The target is an alanine acetyltransferase from Bacillaceae.

Target sequence: MFTHRIDSATYMKLLEPQDSDKLYQLIDSSREHLRQWLPWVDQNTTVEHSRQFIQHTLDQFASNNGFTAGIWYQGALAGVIGFHKIDWSNRSTSLGYWLGEEYTGLGLMQKAVSKSLDYAFLELRLNRVEIRSAIGNVRSRRIPEKLNFTHEGTIRQAEKLVYGYVNHNVYGMLLEEWEAKENSKTNDDETNG

Starting binder sequence: EVKALYGEPKLREFFNRFDLADSQEEVEEIEKEAKEYMKSQGYTEEDFEDFEFLANMIMFALR

This is the structural model for those sequences.
Amino acid sequence: MFTHRIDSATYMKLLEPQDSDKLYQLIDSSREHLRQWLPWVDQNTTVEHSRQFIQHTLDQFASNNGFTAGIWYQGALAGVIGFHKIDWSNRSTSLGYWLGEEYTGLGLMQKAVSKSLDYAFLELRLNRVEIRSAIGNVRSRRIPEKLNFTHEGTIRQAEKLVYGYVNHNVYGMLLEEWEAKENSKTNDDETNG
Amino acid sequence: EVKALYGEPKLREFFNRFDLADSQEEVEEIEKEAKEYMKSQGYTEEDFEDFEFLANMIMFALR
């Protein structure tokens, strides 16, 4: 099954129906933190809605159309990361993510995004991974900036939130750019062979 | 009471179409078709509200 260890305390694992209570509890405990950028949190989510969402994401994964994984930190569900959908004809996808409030500031999401890029480029053999982030969402923007995504532009009024329209920055990473990073790492190792 | 809407095959088709939609116009078209279908099958307005919530979660949970 899809499981990727990030470090000794942290791993990514596909959400499964048995995780429904933990997903609901994470959303519920983080609503004020999340609602600024994730308006769906206010639509009175129940555990059953979380279970049905997880079932959909498993069908998405089984159809080779992306994944939705939990980020597990010290045995607790800390956040969610995944692909929205995969455009196989253009070998492209977009990556989305969020952390519960008490798990921010631990460097978890940067590591999880990096592992997701490895999956996209090395296992799925995609050519491009995109991140879109509202201009004002500084926490979300730091991830592609720290991982050296290319800032490709701004889509004006890309999303309507409860307080009005927001612009989205578009960040892109290409397979050749990610491979160059891996070749630099591999060249350090290749001195033995 | 929240029904297991995702378990109904025709509604699953609508949820999958939301997931693949590329424009607000496509989303609105899917919503119209889904509402007409659900009304024809005797679903209540509360059922449609749950449907809309699940569709929104599917489309936007990773933004």

All structures and binding effects described here come from computation rather than measurement.

## Variant 1: N16L and F60L

In the starting binder, N16 grazes target H56, and the backbone of F60 hydrogen-bonds to target W40. If N16L and F60L are made, the binder is predicted to bind about equally well. The leucines keep both contacts, probably because neither depends much on the side chain. The starting design remains the baseline.

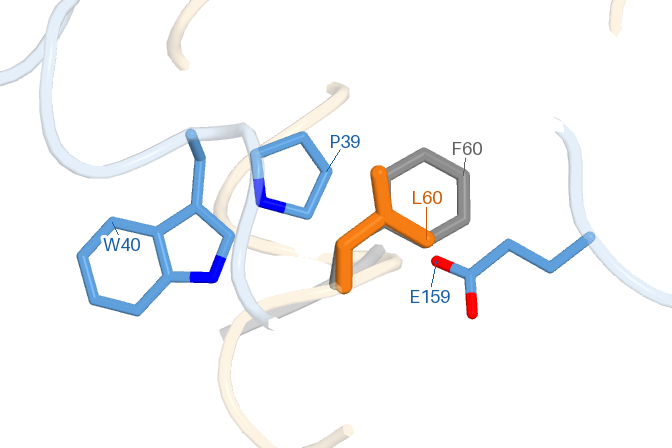
F60L near target P39, W40 and E159, with the old side chain in gray, the new one in orange and target residues in blue. Each close-up shows one of several predicted models, with close polar atoms joined by dashes; the text goes by what most predictions agree on, which may be fewer bonds.

## Variant 2: R63K

The binder's C-terminal R63 lies loosely against target L38, H84, E159 and H168. With R63K, the binder is expected to bind about as tightly. Lysine packs against L38 and forms a salt bridge with E159, but exchanging positive charges at a chain end may be worth little. The baseline is unchanged.

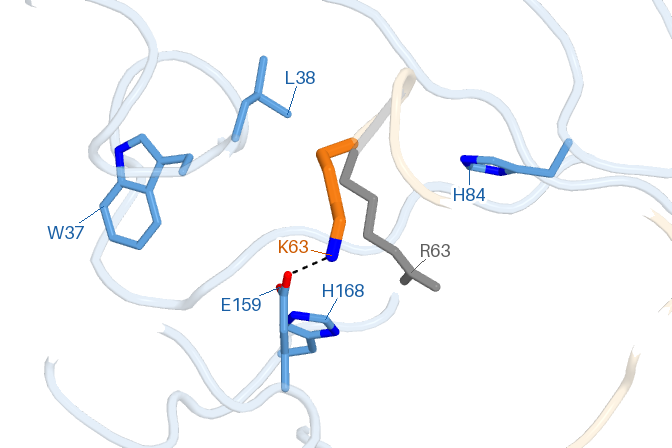
R63K among target W37, L38, H84, E159 and H168.

## Variant 3: K3S and I58M

Binder K3 makes a backbone hydrogen bond to target Q52, while I58, in the third helix, rests on target H56. Together, K3S and I58M push predicted binding downward. No reliable binding arrangement emerges, so contacts cannot show which replacement is responsible. Neither is kept.

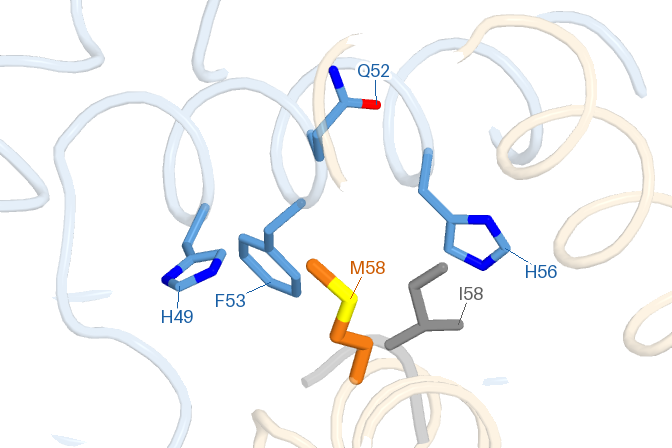
I58M beside target H49, Q52, F53 and H56.

## Variant 4: L5V and R63K

Binder L5 hydrogen-bonds to target Q52 through its backbone, and R63 has only its loose contacts around target E159. The L5V/R63K variant's predicted engagement with the target remains roughly steady. Valine preserves the backbone bond, which likely explains its tolerance, and lysine again pairs with E159. The baseline stands.

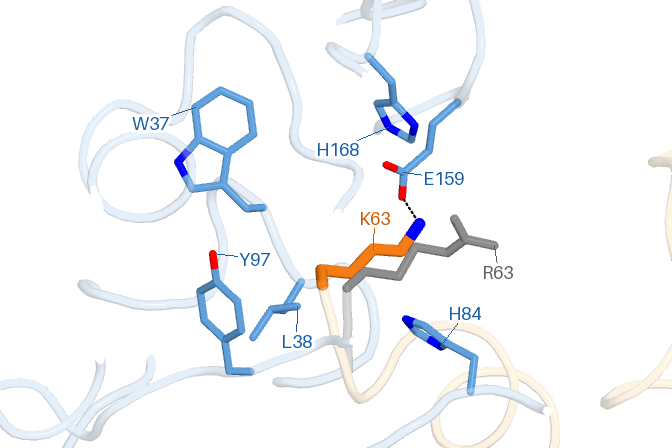
R63K with target W37, L38, H84, Y97, E159 and H168.

## Variant 5: D22W and I58N

Binder D22, in a loop, forms a salt bridge with target K85, and I58 lies against target H56. If D22W and I58N are made, the binder is predicted to bind far worse. The complex cannot be modelled with confidence. Removing the negative charge or making a packing residue polar could each be costly, and both replacements are discarded.

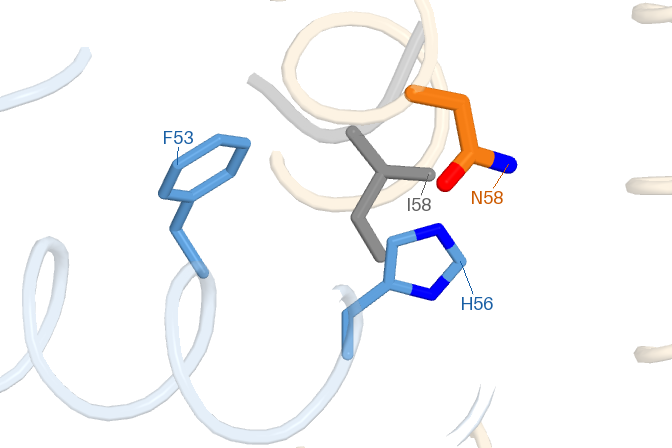
I58N near target F53 and H56.

## Variant 6: M57G

M57 extends from the binder's third helix onto target W40 and F53. With M57G, the binder is expected to bind much less tightly, and its placement becomes uncertain. Glycine offers these aromatic rings no side chain and also tends to destabilize helices, so either effect may contribute. The baseline retains methionine.

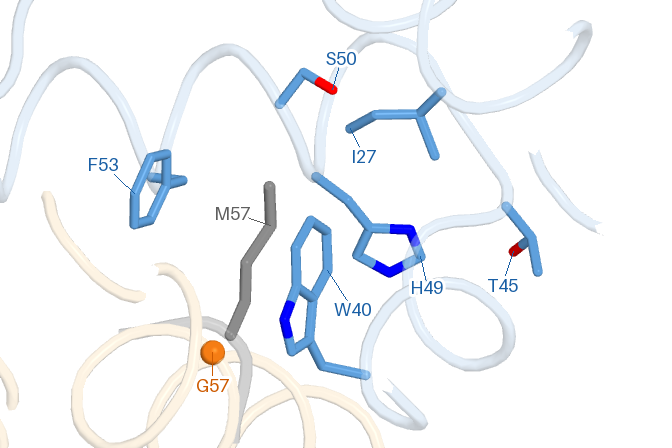
M57G among target I27, W40, T45, H49, S50 and F53.

## Variant 7: A61F

Just beyond the third helix, binder A61 touches target W40 and F53, with its backbone hydrogen-bonded to target W98. A61F pushes predicted binding sharply upward. Phenylalanine keeps these contacts and also reaches target L23, T68 and V80, apparently filling a largely hydrophobic pocket that alanine leaves partly empty. This variant becomes the baseline.

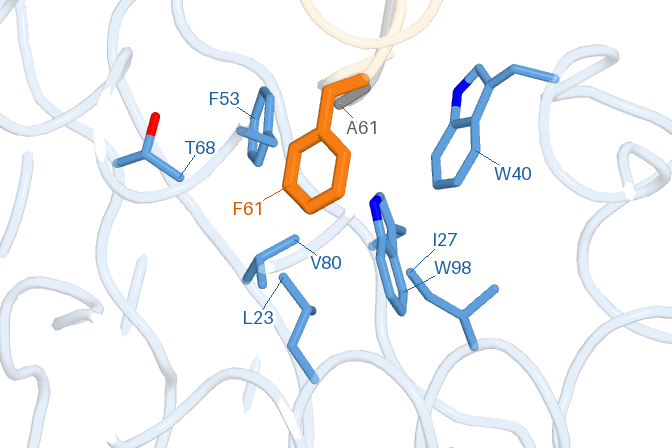
A61F surrounded by target L23, I27, W40, F53, T68, V80 and W98.

## Variant 8: L20Y and M57W

Binder L20 packs against target K85 and hydrogen-bonds to it through the backbone, while M57 covers target W40 and F53. The L20Y/M57W variant's predicted engagement with the target fades. Tryptophan adds target I27, N44, H49 and S50, but tyrosine leaves K85 for target N65, and binder F61 loses target L23. The extra bulk may displace neighboring contacts, although the two effects cannot be separated. Neither replacement is retained.

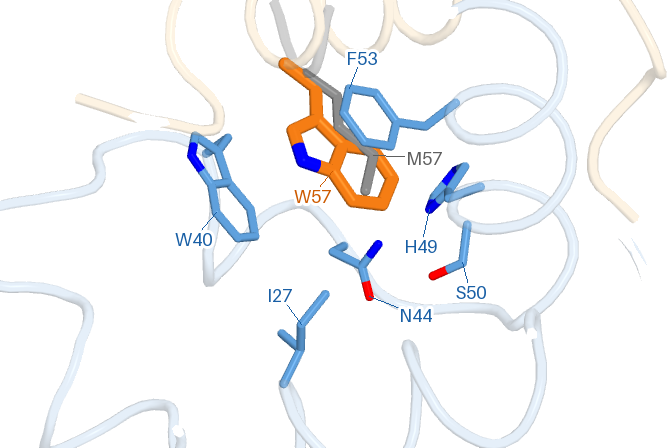
M57W among target I27, W40, N44, H49, S50 and F53.

## Variant 9: V2Y and K3T

At the binder's N-terminus, V2 rests on target E48 and the K3 backbone bonds to target Q52. If V2Y and K3T are made, the binder is predicted to bind worse. Both new residues merely brush the target, and the hydrogen bond disappears, suggesting that this loop sits less snugly. The baseline stays.

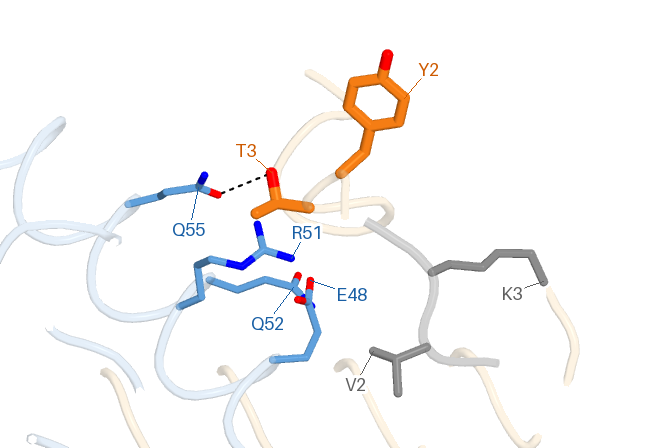
V2Y and K3T near target E48, R51, Q52 and Q55, with the old binder overlaid on the new pose.

## Variant 10: F15L and L62R

Binder F15 hardly contacts target H56, whereas L62 lies on target strand residues V80, I81, G82 and G96. With F15L and L62R, the binder is expected to bind far less tightly. L15 remains peripheral, while arginine hydrogen-bonds to target T68 and the target F83 backbone. Burying its charge may cost more than these bonds return, though F15L could also disturb the binder's fold. Both are dropped.

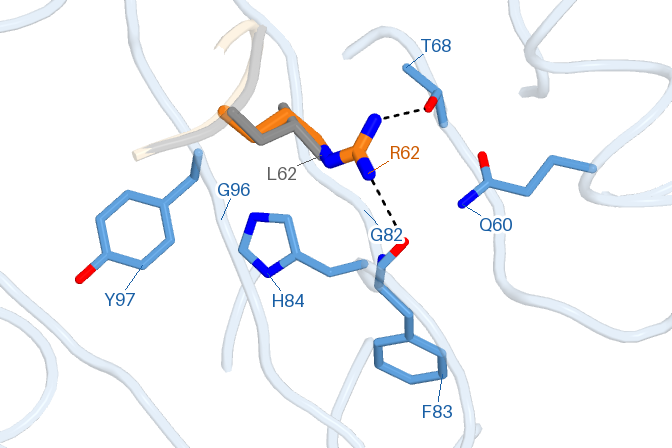
L62R among target Q60, T68, G82, F83, H84, G96 and Y97.

## Variant 11: F60N and F61A

Binder F60 bonds to target W40 through its backbone, and F61 occupies the adjacent pocket. Basically, F60N and F61A leave predicted binding where it is. Asparagine keeps the backbone bond, while alanine gives up target L23, T68 and V80. This is surprising after variant 7. N60, or new polar contacts from binder R12 and N16 to target D59, may compensate, but neither possibility is isolated. The baseline keeps both phenylalanines.

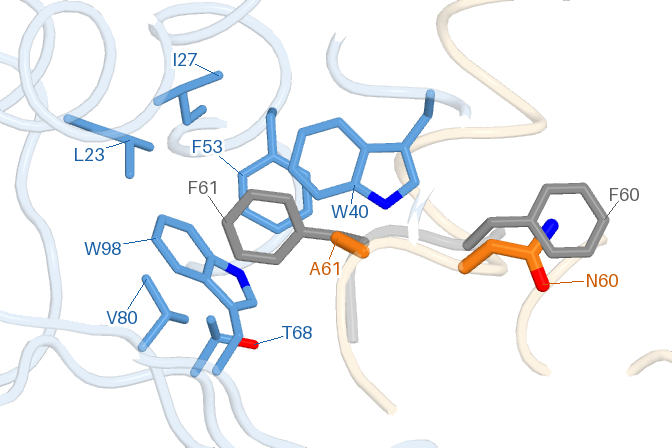
F61A and F60N near target L23, I27, W40, F53, T68, V80 and W98.

## Variant 12: F53K and F60N

The binder's own F53, in the third helix, touches target W40, Q43 and H49, and F60 supplies its backbone bond to W40. The F53K/F60N variant's predicted engagement with the target intensifies. Lysine contacts only Q43, asparagine preserves the bond, and binder M57 gains target N44. Polar side chains may suit these positions at the interface rim, though neither replacement can be credited alone. Both enter the baseline.

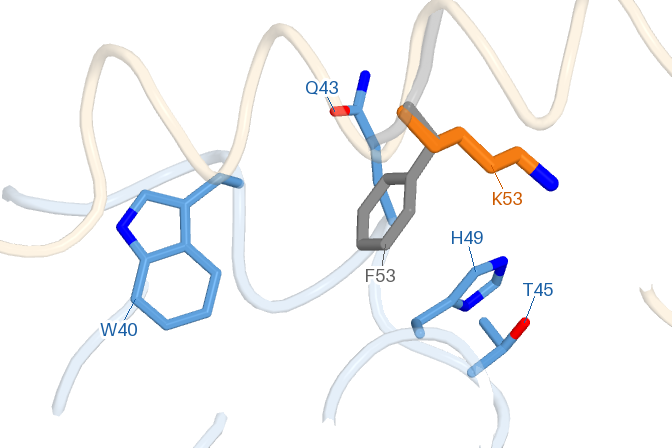
F53K beside target W40, Q43, T45 and H49.

## Variant 13: G7D and F18L

Neither G7, in the binder's N-terminal loop, nor F18, in its first helix, contacts the target consistently. If G7D and F18L are made, the binder is predicted to bind better. Aspartate forms a salt bridge with target R51, despite the like charge of nearby target E48, and binder D50 gains a hydrogen bond to target H49. The salt bridge is a plausible cause, but L18, still without steady contact, could act indirectly. Both are carried forward.

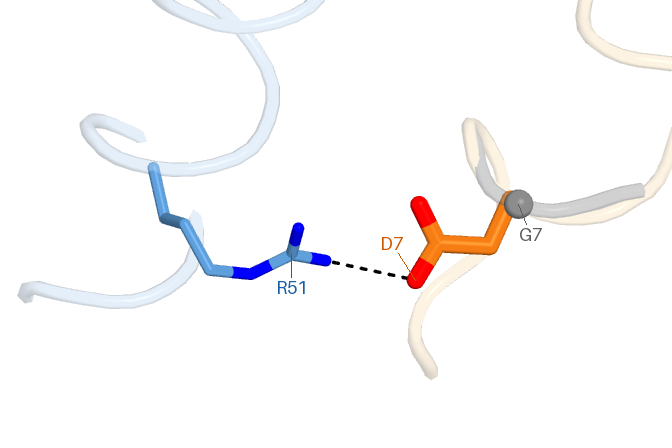
G7D next to target R51.

## Variant 14: E1D

Binder E1 has no lasting contact with the target. With E1D, the binder is expected to bind about as tightly. Aspartate is equally unengaged, so shortening this terminal acid probably matters little. The baseline is unchanged.

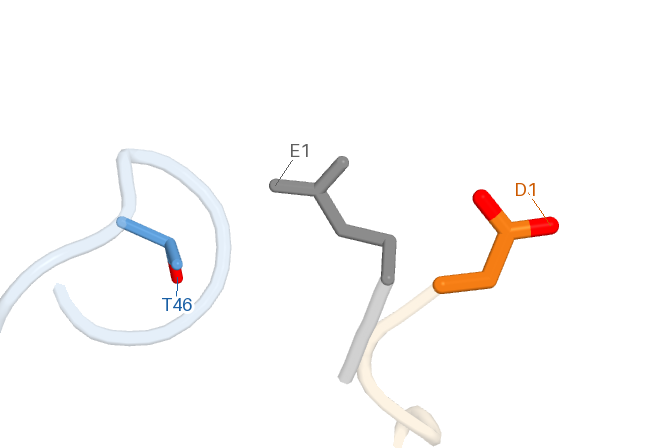
E1D near target T46.

## Variant 15: R12Y

R12, in the binder's first helix, only skims target D59. R12Y pushes predicted binding steeply downward. Tyrosine packs against D59 and hydrogen-bonds to it, but binder Y6 stops packing there, and binder L62 loses target V80. The new ring may compete with Y6, while also removing a positive charge near an acid. The baseline keeps arginine.

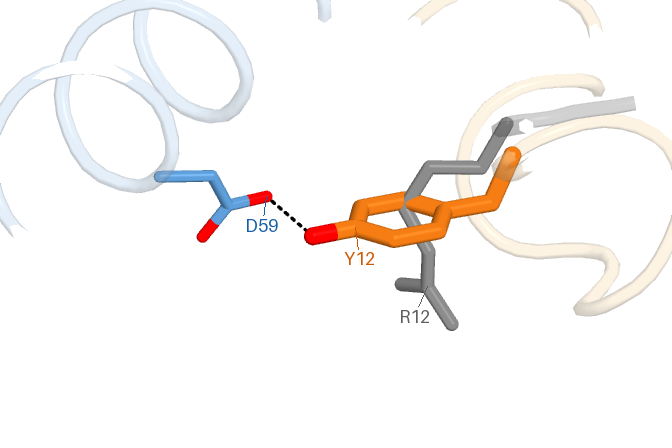
R12Y beside target D59.

## Variant 16: L62I

In the baseline, binder L62 covers target V80, G82 and G96. The L62I variant's predicted engagement with the target remains essentially steady. Isoleucine trades V80 for packing and a backbone hydrogen bond with target H84, suggesting that either aliphatic shape fits. Leucine is retained.

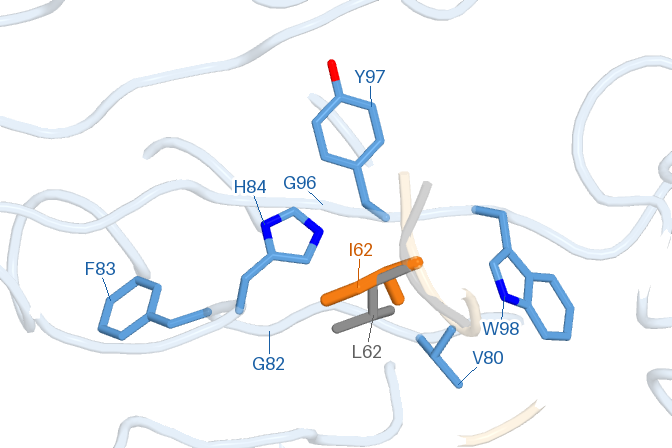
L62I among target V80, G82, F83, H84, G96, Y97 and W98.

## What the predictions favor

The best design is variant 13, which carries G7D, F18L, F53K, F60N and A61F. Its interface is modelled confidently, and it is predicted to bind far better than the starting design.

Final binder sequence: EVKALYDEPKLREFFNRLDLADSQEEVEEIEKEAKEYMKSQGYTEEDFEDFEKLANMIMNFLR

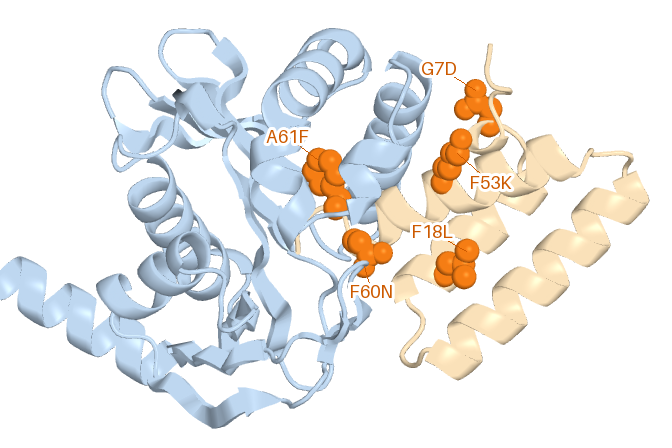
The final complex, with the target in pale blue, the binder in pale orange and side chains that differ from the start as orange spheres.

The predictions favor a hydrophobic center at the binder's C-terminal end: methionine at 57 against target W40 and F53, leucine or isoleucine at 62 over target G82 and G96, and phenylalanine at 61 in the pocket reaching target L23 and V80, although alanine is tolerated there alongside N60. Binder I58 is best left on target H56, though its replacements appear only in pairs.

Around this center, they favor polar residues at binder positions 53 and 60, acids at 7 and 22 facing target R51 and K85, and an N-terminal loop whose backbone bonds to target Q52, with binder Y6 against target H56 and D59. Binder positions 1, 5 and 63 accept conservative changes.

The clearest replacements to avoid are glycine at 57 and tyrosine at 12. Arginine at 62, added bulk at 20 and 57, and changes at 2 and 3 are also disfavored, on evidence from paired replacements. New contacts alone do not ensure better predicted binding, particularly when existing ones are lost.